The target is the PB1 domain-containing protein from Prunus, and the binder is a 65-residue minibinder.

Target sequence: MSRLTILISYGGSWVHSTYTNGKTKGVLVPEKITLEELRNKVYDITNLDPNKYEITMKVIYDSTKNAWPVDIVDDDDVKFFITESILSSYKIPLCITLKQRQSNQQATIDFRQLPMSVDPNYLGEEEL

Starting binder sequence: QKELDRAAKFYPFLIRRTGATVDENGDVKIPSDNVEKARKAVRVYKKMGFDSSLLRKAEAALAAQ

Modelled complex:
């Protein structure tokens, strides 16, 4: 029932505590989205084959100091991310990196083919 | 268990959003100029299923306002 727009940043990389060179898309999700559902949203947006690529999801929260990227690896991490996204005065990006699964060799991923129809500052027009 | 491990990460965020201070007796106080923001934060954290002793104390302090 309750939904919010989150930002998903992908195609970039971490340089220390900064996610750089990514693309960002606003995505409407349920407040009680699970880790599995969130992963599925990410694979859908990025057009990645989940059998070939493992995603890593990290967030920098607006805590006062030493903001290091925090891994999102279980439903409790997702719940905290959603909660802080509701309470935050700015949209917190969920930052995606990829690891090619061990059975496949390294491959260059081209995110340019993904839909880019959503402004990062998009206001959800769906009832929120 | 996971909720105990989460408390250390959760505590700074709860403090920042409520403005809560903790005195030497462990009593939680919420500044009067932050009460509405703190009430929202406590309500949302509870709605989302968070529970900690600090959250419960913050809730109690707000009820006394």
């Amino acid at each position: 029932m309750s939904r919010l727009t989150i930002l998903i940043s992908y195609g970039g990389s971490w340089v220390h505590s900064t996610y750089t060179n990514g693309k960002t898309k606003g995505v409407l999700v349920p407040e009680k989205i699970t880790l599995e559902e969130l992963r599925n949203k990410v694979y859908d947006i990025t057009n990645l084959d989940p059998n070939k690529y493992e995603i890593t999801m990290k967030v920098i929260y607006d805590s006062t100091k030493n903001a290091w990227p925090v891994d999102i690896v279980d439903d409790d991490d997702v719940k905290f991310f959603i909660t802080e996204s509701i309470l935050s005065s700015y949209k917190i990006p969920l930052c995606i990196t990829l690891k090619q699964r061990q059975s496949n060799q390294q491959a260059t991923i081209d995110f340019r083919q993904l839909p880019m129809s959503v402004d990062p500052n998009y206001l959800g027009e769906e009832e929120l | 268990q996971k909720e105990l491990d989460r408390a250390a990460k959760f505590y700074p965020f709860l403090i920042r959003r409520t403005g809560a201070t903790v005195d030497e007796n462990g009593d939680v106080k919420i500044p009067s100029d932050n009460v509405e923001k703190a009430r929202k934060a406590v309500r949302v954290y509870k709605k989302m299923g968070f529970d900690s002793s600090l959250l419960r104390k913050a809730e109690a302090a707000l009820a006394a306002q």

The structures and binding effects described here were all computed from structural models; none was measured in the laboratory.

### Variant 1: Lys9Arg

The first replacement was Lys9Arg, in the binder's first helix. Lys9 had made only marginal contact with the target's Val70 and Asp77.

Carrying Lys9Arg, the binder was predicted to form a stronger interaction with the target than the starting design did, so Arg9 was carried forward. Arg9 lay against the target's Tyr61 and Phe80. Arginine keeps the positive charge of lysine but has a broader, flatter end group, which probably suits these aromatic neighbors.

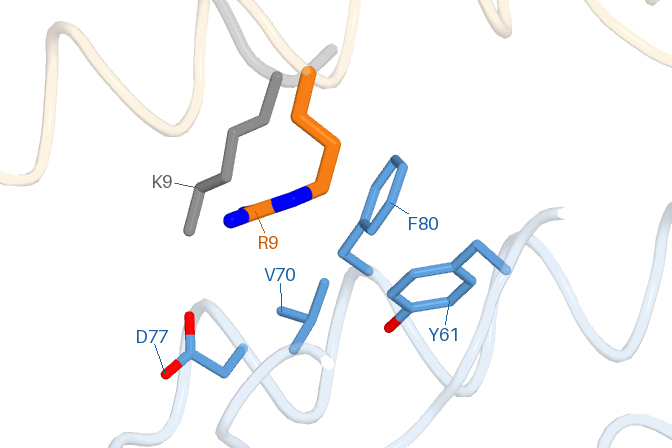
Close-up of Lys9Arg, with the old side chain in gray, the new one in orange and the target's Tyr61, Val70, Asp77 and Phe80 in blue. The close-ups each come from a single predicted structure, whose polar contacts are dashed; only those that persist from model to model count as bonds in the text.

### Variant 2: Phe13Trp

Phe13, one helical turn further along, packed against the target's Tyr61, Phe80 and Glu84. Here it was replaced by tryptophan.

With Phe13Trp, binding was predicted to worsen greatly, and the running best stayed as it was. Trp13 kept all three contacts and added Asp62 and Ser63, but binder Arg16 lost its salt bridge with Asp62. More contact did not mean better predicted binding; the larger ring system may simply be too bulky for this spot.

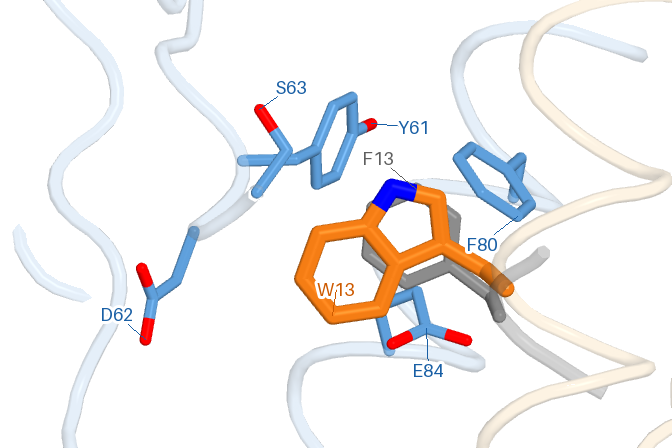
Close-up of Phe13Trp with the target's Tyr61, Asp62, Ser63, Phe80 and Glu84.

### Variant 3: Arg6Glu/Met48Thr

This variant changed both helices. Arg6 formed salt bridges with the target's Asp74 and Asp77 and packed against Asp76, while Met48, in helix 2, packed against Lys79, Ile82 and Thr83.

Once Arg6Glu/Met48Thr was adopted, the binder was predicted to bind the target far more loosely, and neither replacement was kept. The model gave no reliable placement for this variant, so its contacts cannot be compared. Putting a negative charge among three aspartates is a likely problem, but the pair does not show how much Met48Thr contributed.

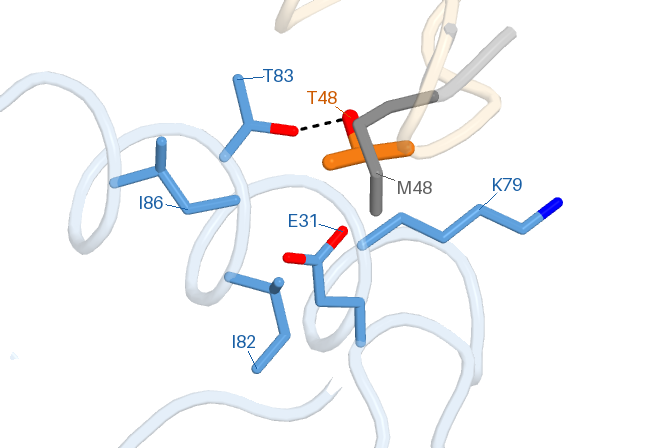
Close-up of Met48Thr with the target's Glu31, Lys79, Ile82, Thr83 and Ile86.

### Variant 4: Phe10Asn/Lys40Arg

Phe10, in helix 1, only grazed the target's Phe80. Lys40, in helix 2, packed against Leu87. The two were replaced together.

Predicted binding after Phe10Asn/Lys40Arg was better than that of the running best, and both replacements were carried forward. Asn10 packed against Phe80. Arg40 stayed on Leu87 and its side chain gained a hydrogen bond to the backbone of Ile86. Elsewhere, Arg9 gained salt bridges with Asp76 and Asp77, while Arg6 lost its bridge to Asp77 and Arg16 its bridge to Asp62. The gain cannot be divided between the two replacements, though the new hydrogen bond plausibly helped.

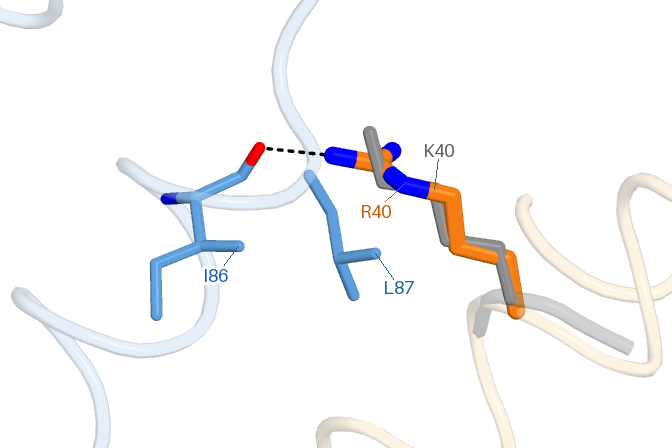
Close-up of Lys40Arg with the target's Ile86 and Leu87.

### Variant 5: Phe13Ile

Position 13 was changed again, this time to a smaller, non-aromatic side chain. Phe13 now touched the target's Tyr61, Ser63, Phe80 and Glu84.

Carrying Phe13Ile, the binder was predicted to form a weaker interaction with the target than the running best, and Phe13 was retained. Ile13 kept Tyr61, Phe80 and Glu84 but not Ser63. Around it, Arg6 gained a salt bridge with Asp77, while Arg9 lost its bridge to Asp76 and Arg17 its hydrogen bond to the backbone of Leu87. With contacts moving both ways, they do not clearly explain the result.

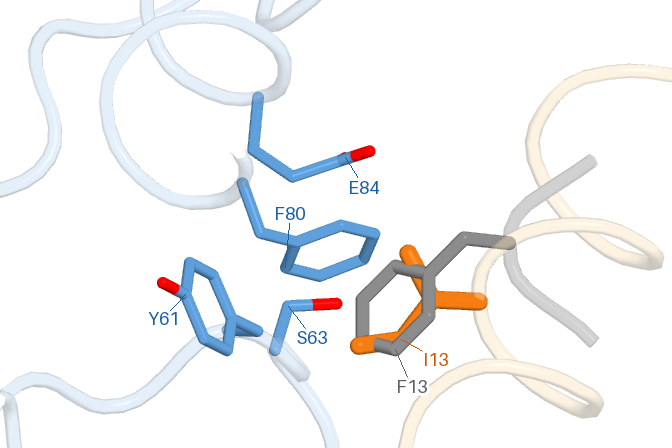
Close-up of Phe13Ile with the target's Tyr61, Ser63, Phe80 and Glu84.

### Variant 6: Arg40Met/Val44Trp

Both replacements fell in helix 2, facing the end of the target's helix. The side chain of Arg40 hydrogen-bonded to the backbone of Ile86 and packed against Leu87; Val44 packed against the same two residues.

With Arg40Met/Val44Trp, binding was predicted to worsen greatly, so Arg40 and Val44 remained. No trustworthy pose emerged from which to read new contacts. Methionine cannot replace arginine's charge or hydrogen bond, and tryptophan is much larger than valine; either could be responsible.

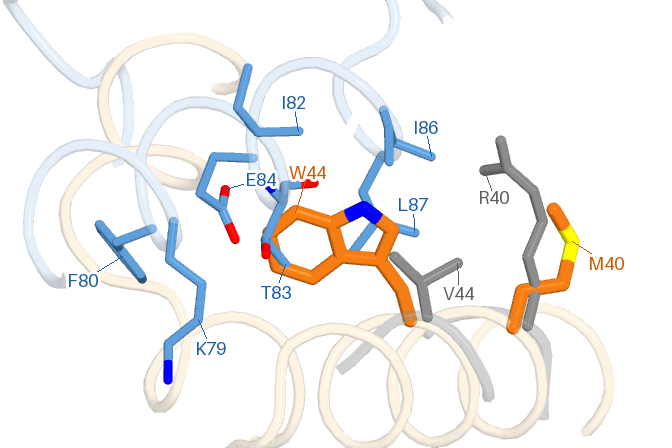
Close-up of Arg40Met/Val44Trp, the variant laid onto the earlier design's pose, with the target's Lys79, Phe80, Ile82, Thr83, Glu84, Ile86 and Leu87.

### Variant 7: Leu14Met

Leu14, next to Phe13 in helix 1, had no lasting contact with the target. It was replaced by methionine, which is similarly nonpolar but more flexible.

Once Leu14Met was adopted, the binder was predicted to bind the target more loosely, and Leu14 stayed. Met14 made no lasting contact either. Changes appeared elsewhere: Arg17 lost its hydrogen bond to the backbone of Leu87, and Arg40 its packing on Leu87, while Arg6 gained a salt bridge with Asp77. Nothing at position 14 itself accounts for the drop.

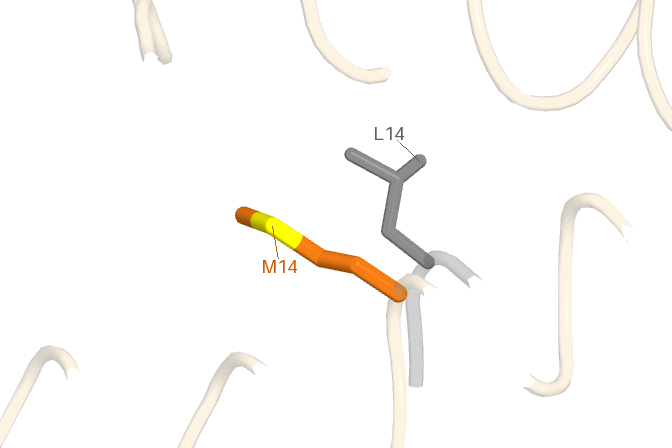
Close-up of Leu14Met, with no target residue close enough to be drawn.

### Variant 8: Lys2Tyr/Phe13Ile/Leu14Met

This variant joined two replacements already seen singly to a new one near the start of helix 1. Lys2 and Leu14 had no steady contact with the target; Phe13 touched Tyr61, Ser63, Phe80 and Glu84.

Predicted binding after Lys2Tyr/Phe13Ile/Leu14Met was better than that of the running best, and all three were carried forward. Tyr2 packed against Val73 and Asp77 and hydrogen-bonded to Asp77. Ile13 held Tyr61, Phe80 and Glu84, and Met14 now reached Phe80. Arg6 regained Asp77, while Arg9 gave up both its salt bridges and moved to Val70. Since Phe13Ile and Leu14Met had each looked unfavorable alone, either Tyr2 or the combination may matter; no variant separates them.

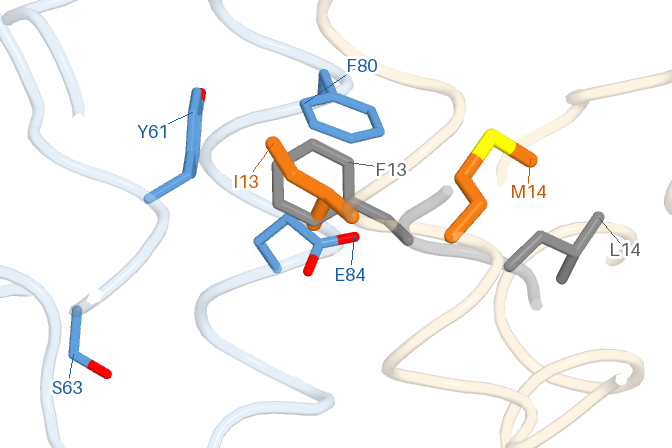
Close-up of Phe13Ile/Leu14Met with the target's Tyr61, Ser63, Phe80 and Glu84.

### Variant 9: Ile13Gly/Tyr45Ile

Ile13 packed against the target's Tyr61, Phe80 and Glu84. Tyr45, in helix 2, packed against Thr83 and Leu87 and hydrogen-bonded to Glu84. Both were replaced.

Carrying Ile13Gly/Tyr45Ile, the binder was predicted to form a far weaker interaction with the target than the running best, which was left unchanged. The predicted pose shifted, and neither new residue kept a steady contact. Glycine offers no side chain to pack, and isoleucine cannot make tyrosine's hydrogen bond, but the shares of the two losses remain unknown.

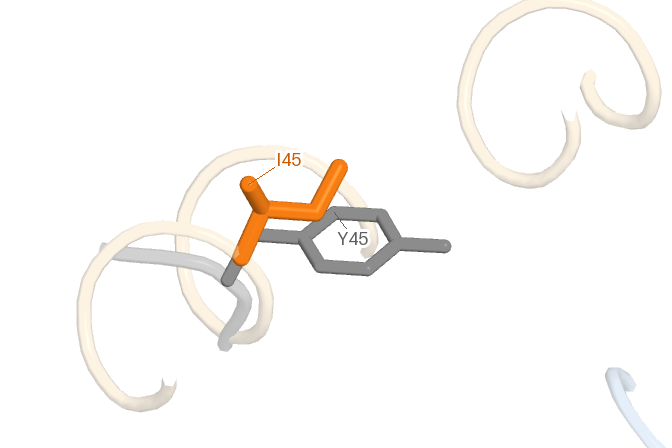
Close-up of Tyr45Ile, the old binder laid onto the new pose, with no target residue close enough to be drawn.

### Variant 10: Tyr2Arg/Ile13Phe/Arg40Lys

Two of these replacements restored earlier residues, Phe13 and Lys40; Arg2 was new. Tyr2 had touched the target's Val73 and Asp77, Ile13 had touched Tyr61, Phe80 and Glu84, and Arg40 had held the backbone of Ile86 and packed on Leu87.

With Tyr2Arg/Ile13Phe/Arg40Lys, binding was predicted to worsen greatly, and none was adopted. Arg2 formed a salt bridge with Asp74, but Phe13 no longer touched Glu84, Lys40 kept only Leu87, and Met14 left Phe80. One new charge pair evidently did not compensate, though the blame cannot be assigned to a single replacement.

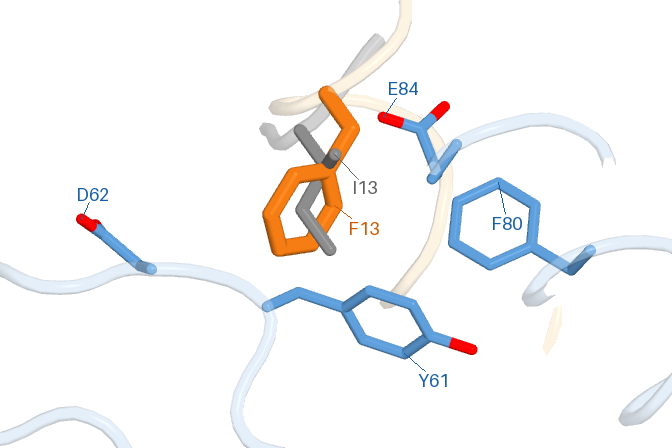
Close-up of Ile13Phe with the target's Tyr61, Asp62, Phe80 and Glu84.

### Variant 11: Lys47His

Lys47, in helix 2, formed a salt bridge with the target's Glu31 and was replaced by histidine.

Once Lys47His was adopted, the binder was predicted to bind the target about as before, so Lys47 was kept. His47 hydrogen-bonded to Glu31, and Met48 now packed against that residue too. A polar partner for Glu31 was probably enough to hold this edge.

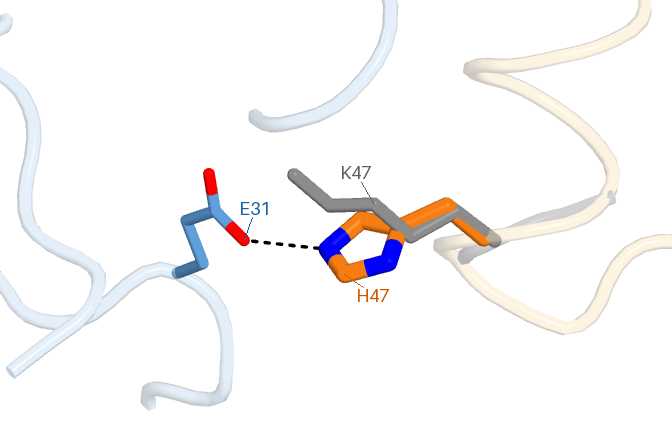
Close-up of Lys47His with the target's Glu31.

### Variant 12: Arg16Val

Arg16, in helix 1, made only slight contact with the target's Asp62. Valine took its place.

Predicted binding after Arg16Val was far worse than that of the running best, and Arg16 stayed. Val16 made no steady contact, Tyr2 lost both Val73 and its hydrogen bond to Asp77, and Arg6 lost its bridge to Asp76. Removing a positive charge near an acidic surface probably hurt, although the slight contact at Arg16 would not have suggested so large an effect.

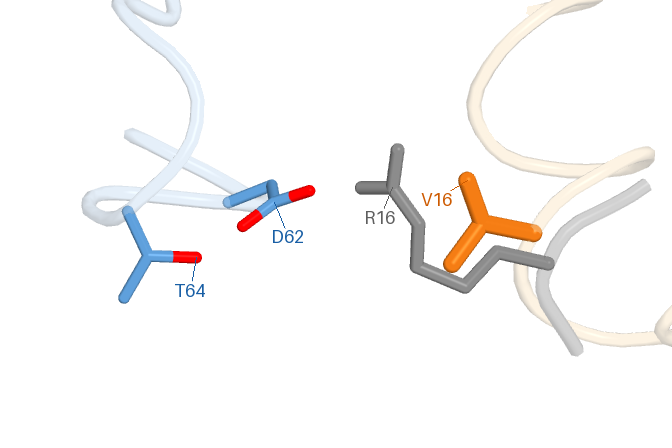
Close-up of Arg16Val with the target's Asp62 and Thr64.

### Variant 13: Arg6Glu

Arg6 now formed salt bridges with three target residues, Asp74, Asp76 and Asp77. Glutamate was tried here again, this time alone.

Carrying Arg6Glu, the binder was predicted to form a far weaker interaction with the target than the running best, so Arg6 remained. The model again failed to place the binder convincingly. Reversing the charge opposite three aspartates most likely replaces attraction with repulsion.

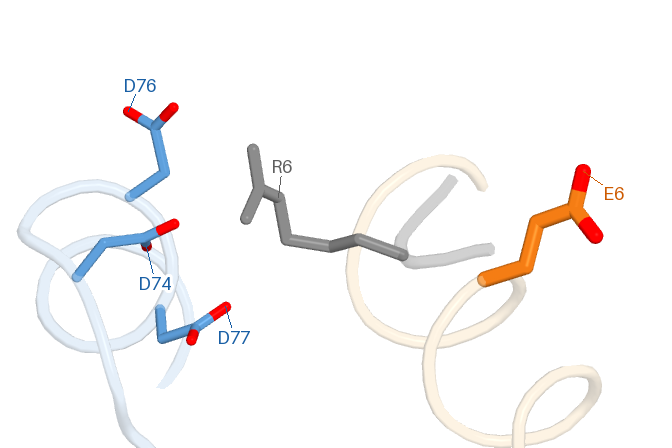
Close-up of Arg6Glu with the target's Asp74, Asp76 and Asp77.

### Variant 14: Arg9Lys/Tyr45His/Gly49Asn

Arg9 packed against the target's Val70; Tyr45 touched Thr83 and Leu87 and hydrogen-bonded to Glu84; Gly49, in the loop after helix 2, barely met Lys79. All three were replaced.

With Arg9Lys/Tyr45His/Gly49Asn, binding was predicted to worsen greatly, and the running best was unchanged. Lys9 stayed on Val70, and the backbone of Asn49 hydrogen-bonded to Lys79. His45, however, kept only Thr83, and Tyr2 lost its contacts with Val73 and Asp77. The smaller histidine's lost contacts may have contributed, but the three effects are not separated.

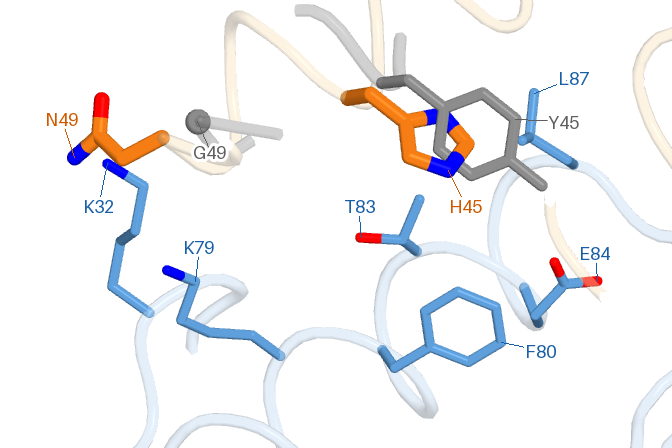
Close-up of Tyr45His/Gly49Asn with the target's Lys32, Lys79, Phe80, Thr83, Glu84 and Leu87.

### Variant 15: Asn10Leu

Asn10 packed against the target's Phe80. Leucine, similar in size but nonpolar, replaced it.

Once Asn10Leu was adopted, the binder was predicted to bind the target far more loosely, and Asn10 was retained. Leu10 packed against Phe80 just as Asn10 had, so the contacts do not explain the loss.

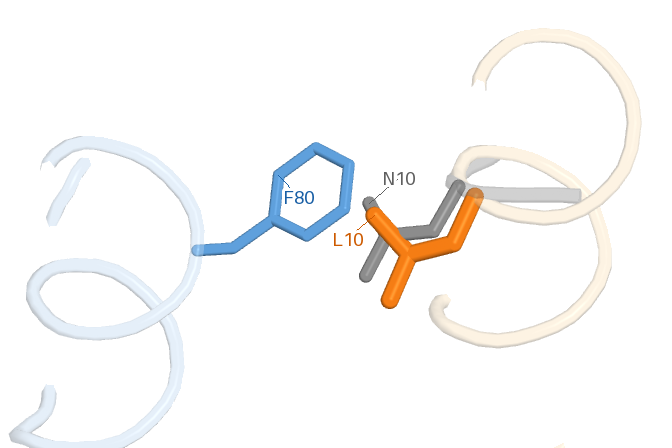
Close-up of Asn10Leu with the target's Phe80.

### Variant 16: Asn10Phe/Ile13Ser/Arg40Lys

Asn10 lay on the target's Phe80, Ile13 on Tyr61, Phe80 and Glu84, and Arg40 on Leu87 with its hydrogen bond to the backbone of Ile86. This variant replaced all three.

Predicted binding after Asn10Phe/Ile13Ser/Arg40Lys was far worse than that of the running best, and none was carried forward. Phe10 still packed on Phe80, and Ser13 hydrogen-bonded to Glu84 but lost Tyr61. Lys40 had no steady contact, and Met14 left Phe80. Serine's small, polar side chain fills less of the nonpolar surface, one possible cause among three.

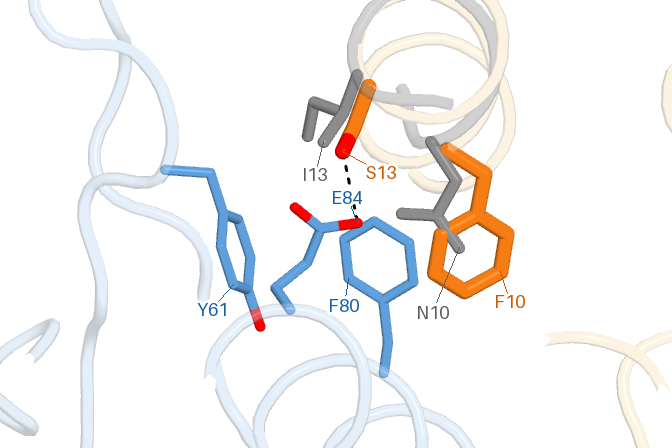
Close-up of Asn10Phe/Ile13Ser with the target's Tyr61, Phe80 and Glu84.

### Variant 17: Arg6Gln/Arg17His

Both arginines sat in helix 1. Arg6 bridged the target's Asp74, Asp76 and Asp77; Arg17 formed a salt bridge with Glu84 and packed against Leu87 and Ser88.

Carrying Arg6Gln/Arg17His, the binder was predicted to form a far weaker interaction with the target than the running best, which kept both arginines. The pose changed. Gln6 made no steady contact, while His17 touched Phe80, Thr83, Glu84 and Leu87 and hydrogen-bonded to Glu84. Glutamine's lack of charge probably cost the aspartate contacts, though His17 may also have played a part.

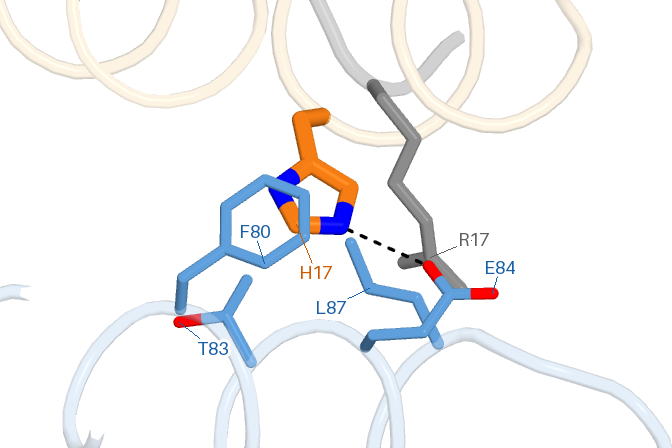
Close-up of Arg17His, the old binder laid onto the new pose, with the target's Phe80, Thr83, Glu84 and Leu87.

### The final design and what this target wants

The best design overall was the Lys2Tyr/Phe13Ile/Leu14Met variant, which also carried Arg9, Asn10 and Arg40. Its predicted binding was far better than that of the starting design.

Final binder sequence: QYELDRAARNYPIMIRRTGATVDENGDVKIPSDNVEKARRAVRVYKKMGFDSSLLRKAEAALAAQ

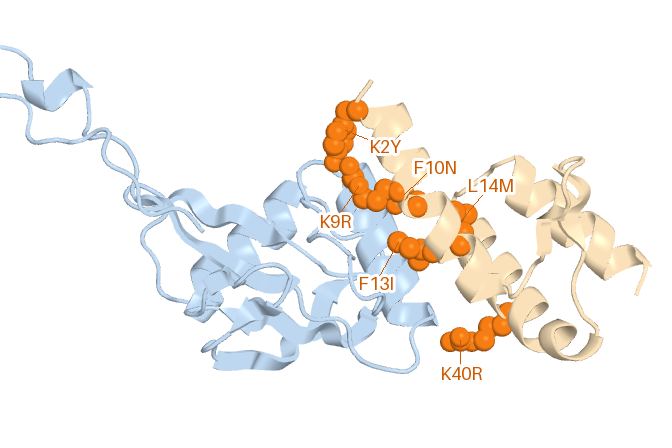
The whole final complex, with the target in pale blue, the binder in pale orange and the side chains that differ from the start as orange spheres.

The predictions favor a binder that answers the target's acidic surface with positive charge. Arg6 matters most clearly: it faces Asp74, Asp76 and Asp77, and glutamate there was strongly unfavorable on its own. Arg16 should also stay, despite its slight contact. Arg17 pairs with Glu84, but its replacement was tested only alongside a change at Arg6. At position 47, lysine and histidine both satisfied Glu31.

Around Tyr61 and Phe80, fit counts for more than bulk. Arginine was preferred to lysine at position 9, asparagine to leucine at position 10, and tryptophan was poorly tolerated at position 13. Isoleucine at 13 and methionine at 14 were favorable only together with Tyr2, so those three are best treated as a set.

In helix 2, Arg40, Val44 and Tyr45 cover Ile86, Leu87, Thr83 and Glu84. The predictions favor keeping a side chain at 40 that reaches the backbone of Ile86, a compact nonpolar one at 44, and a tyrosine at 45 that both packs and hydrogen-bonds. These three preferences are less certain, because changes at those positions were always tested in combination. Above all, avoid negative charge facing the aspartates, and do not assume that an added contact will improve binding.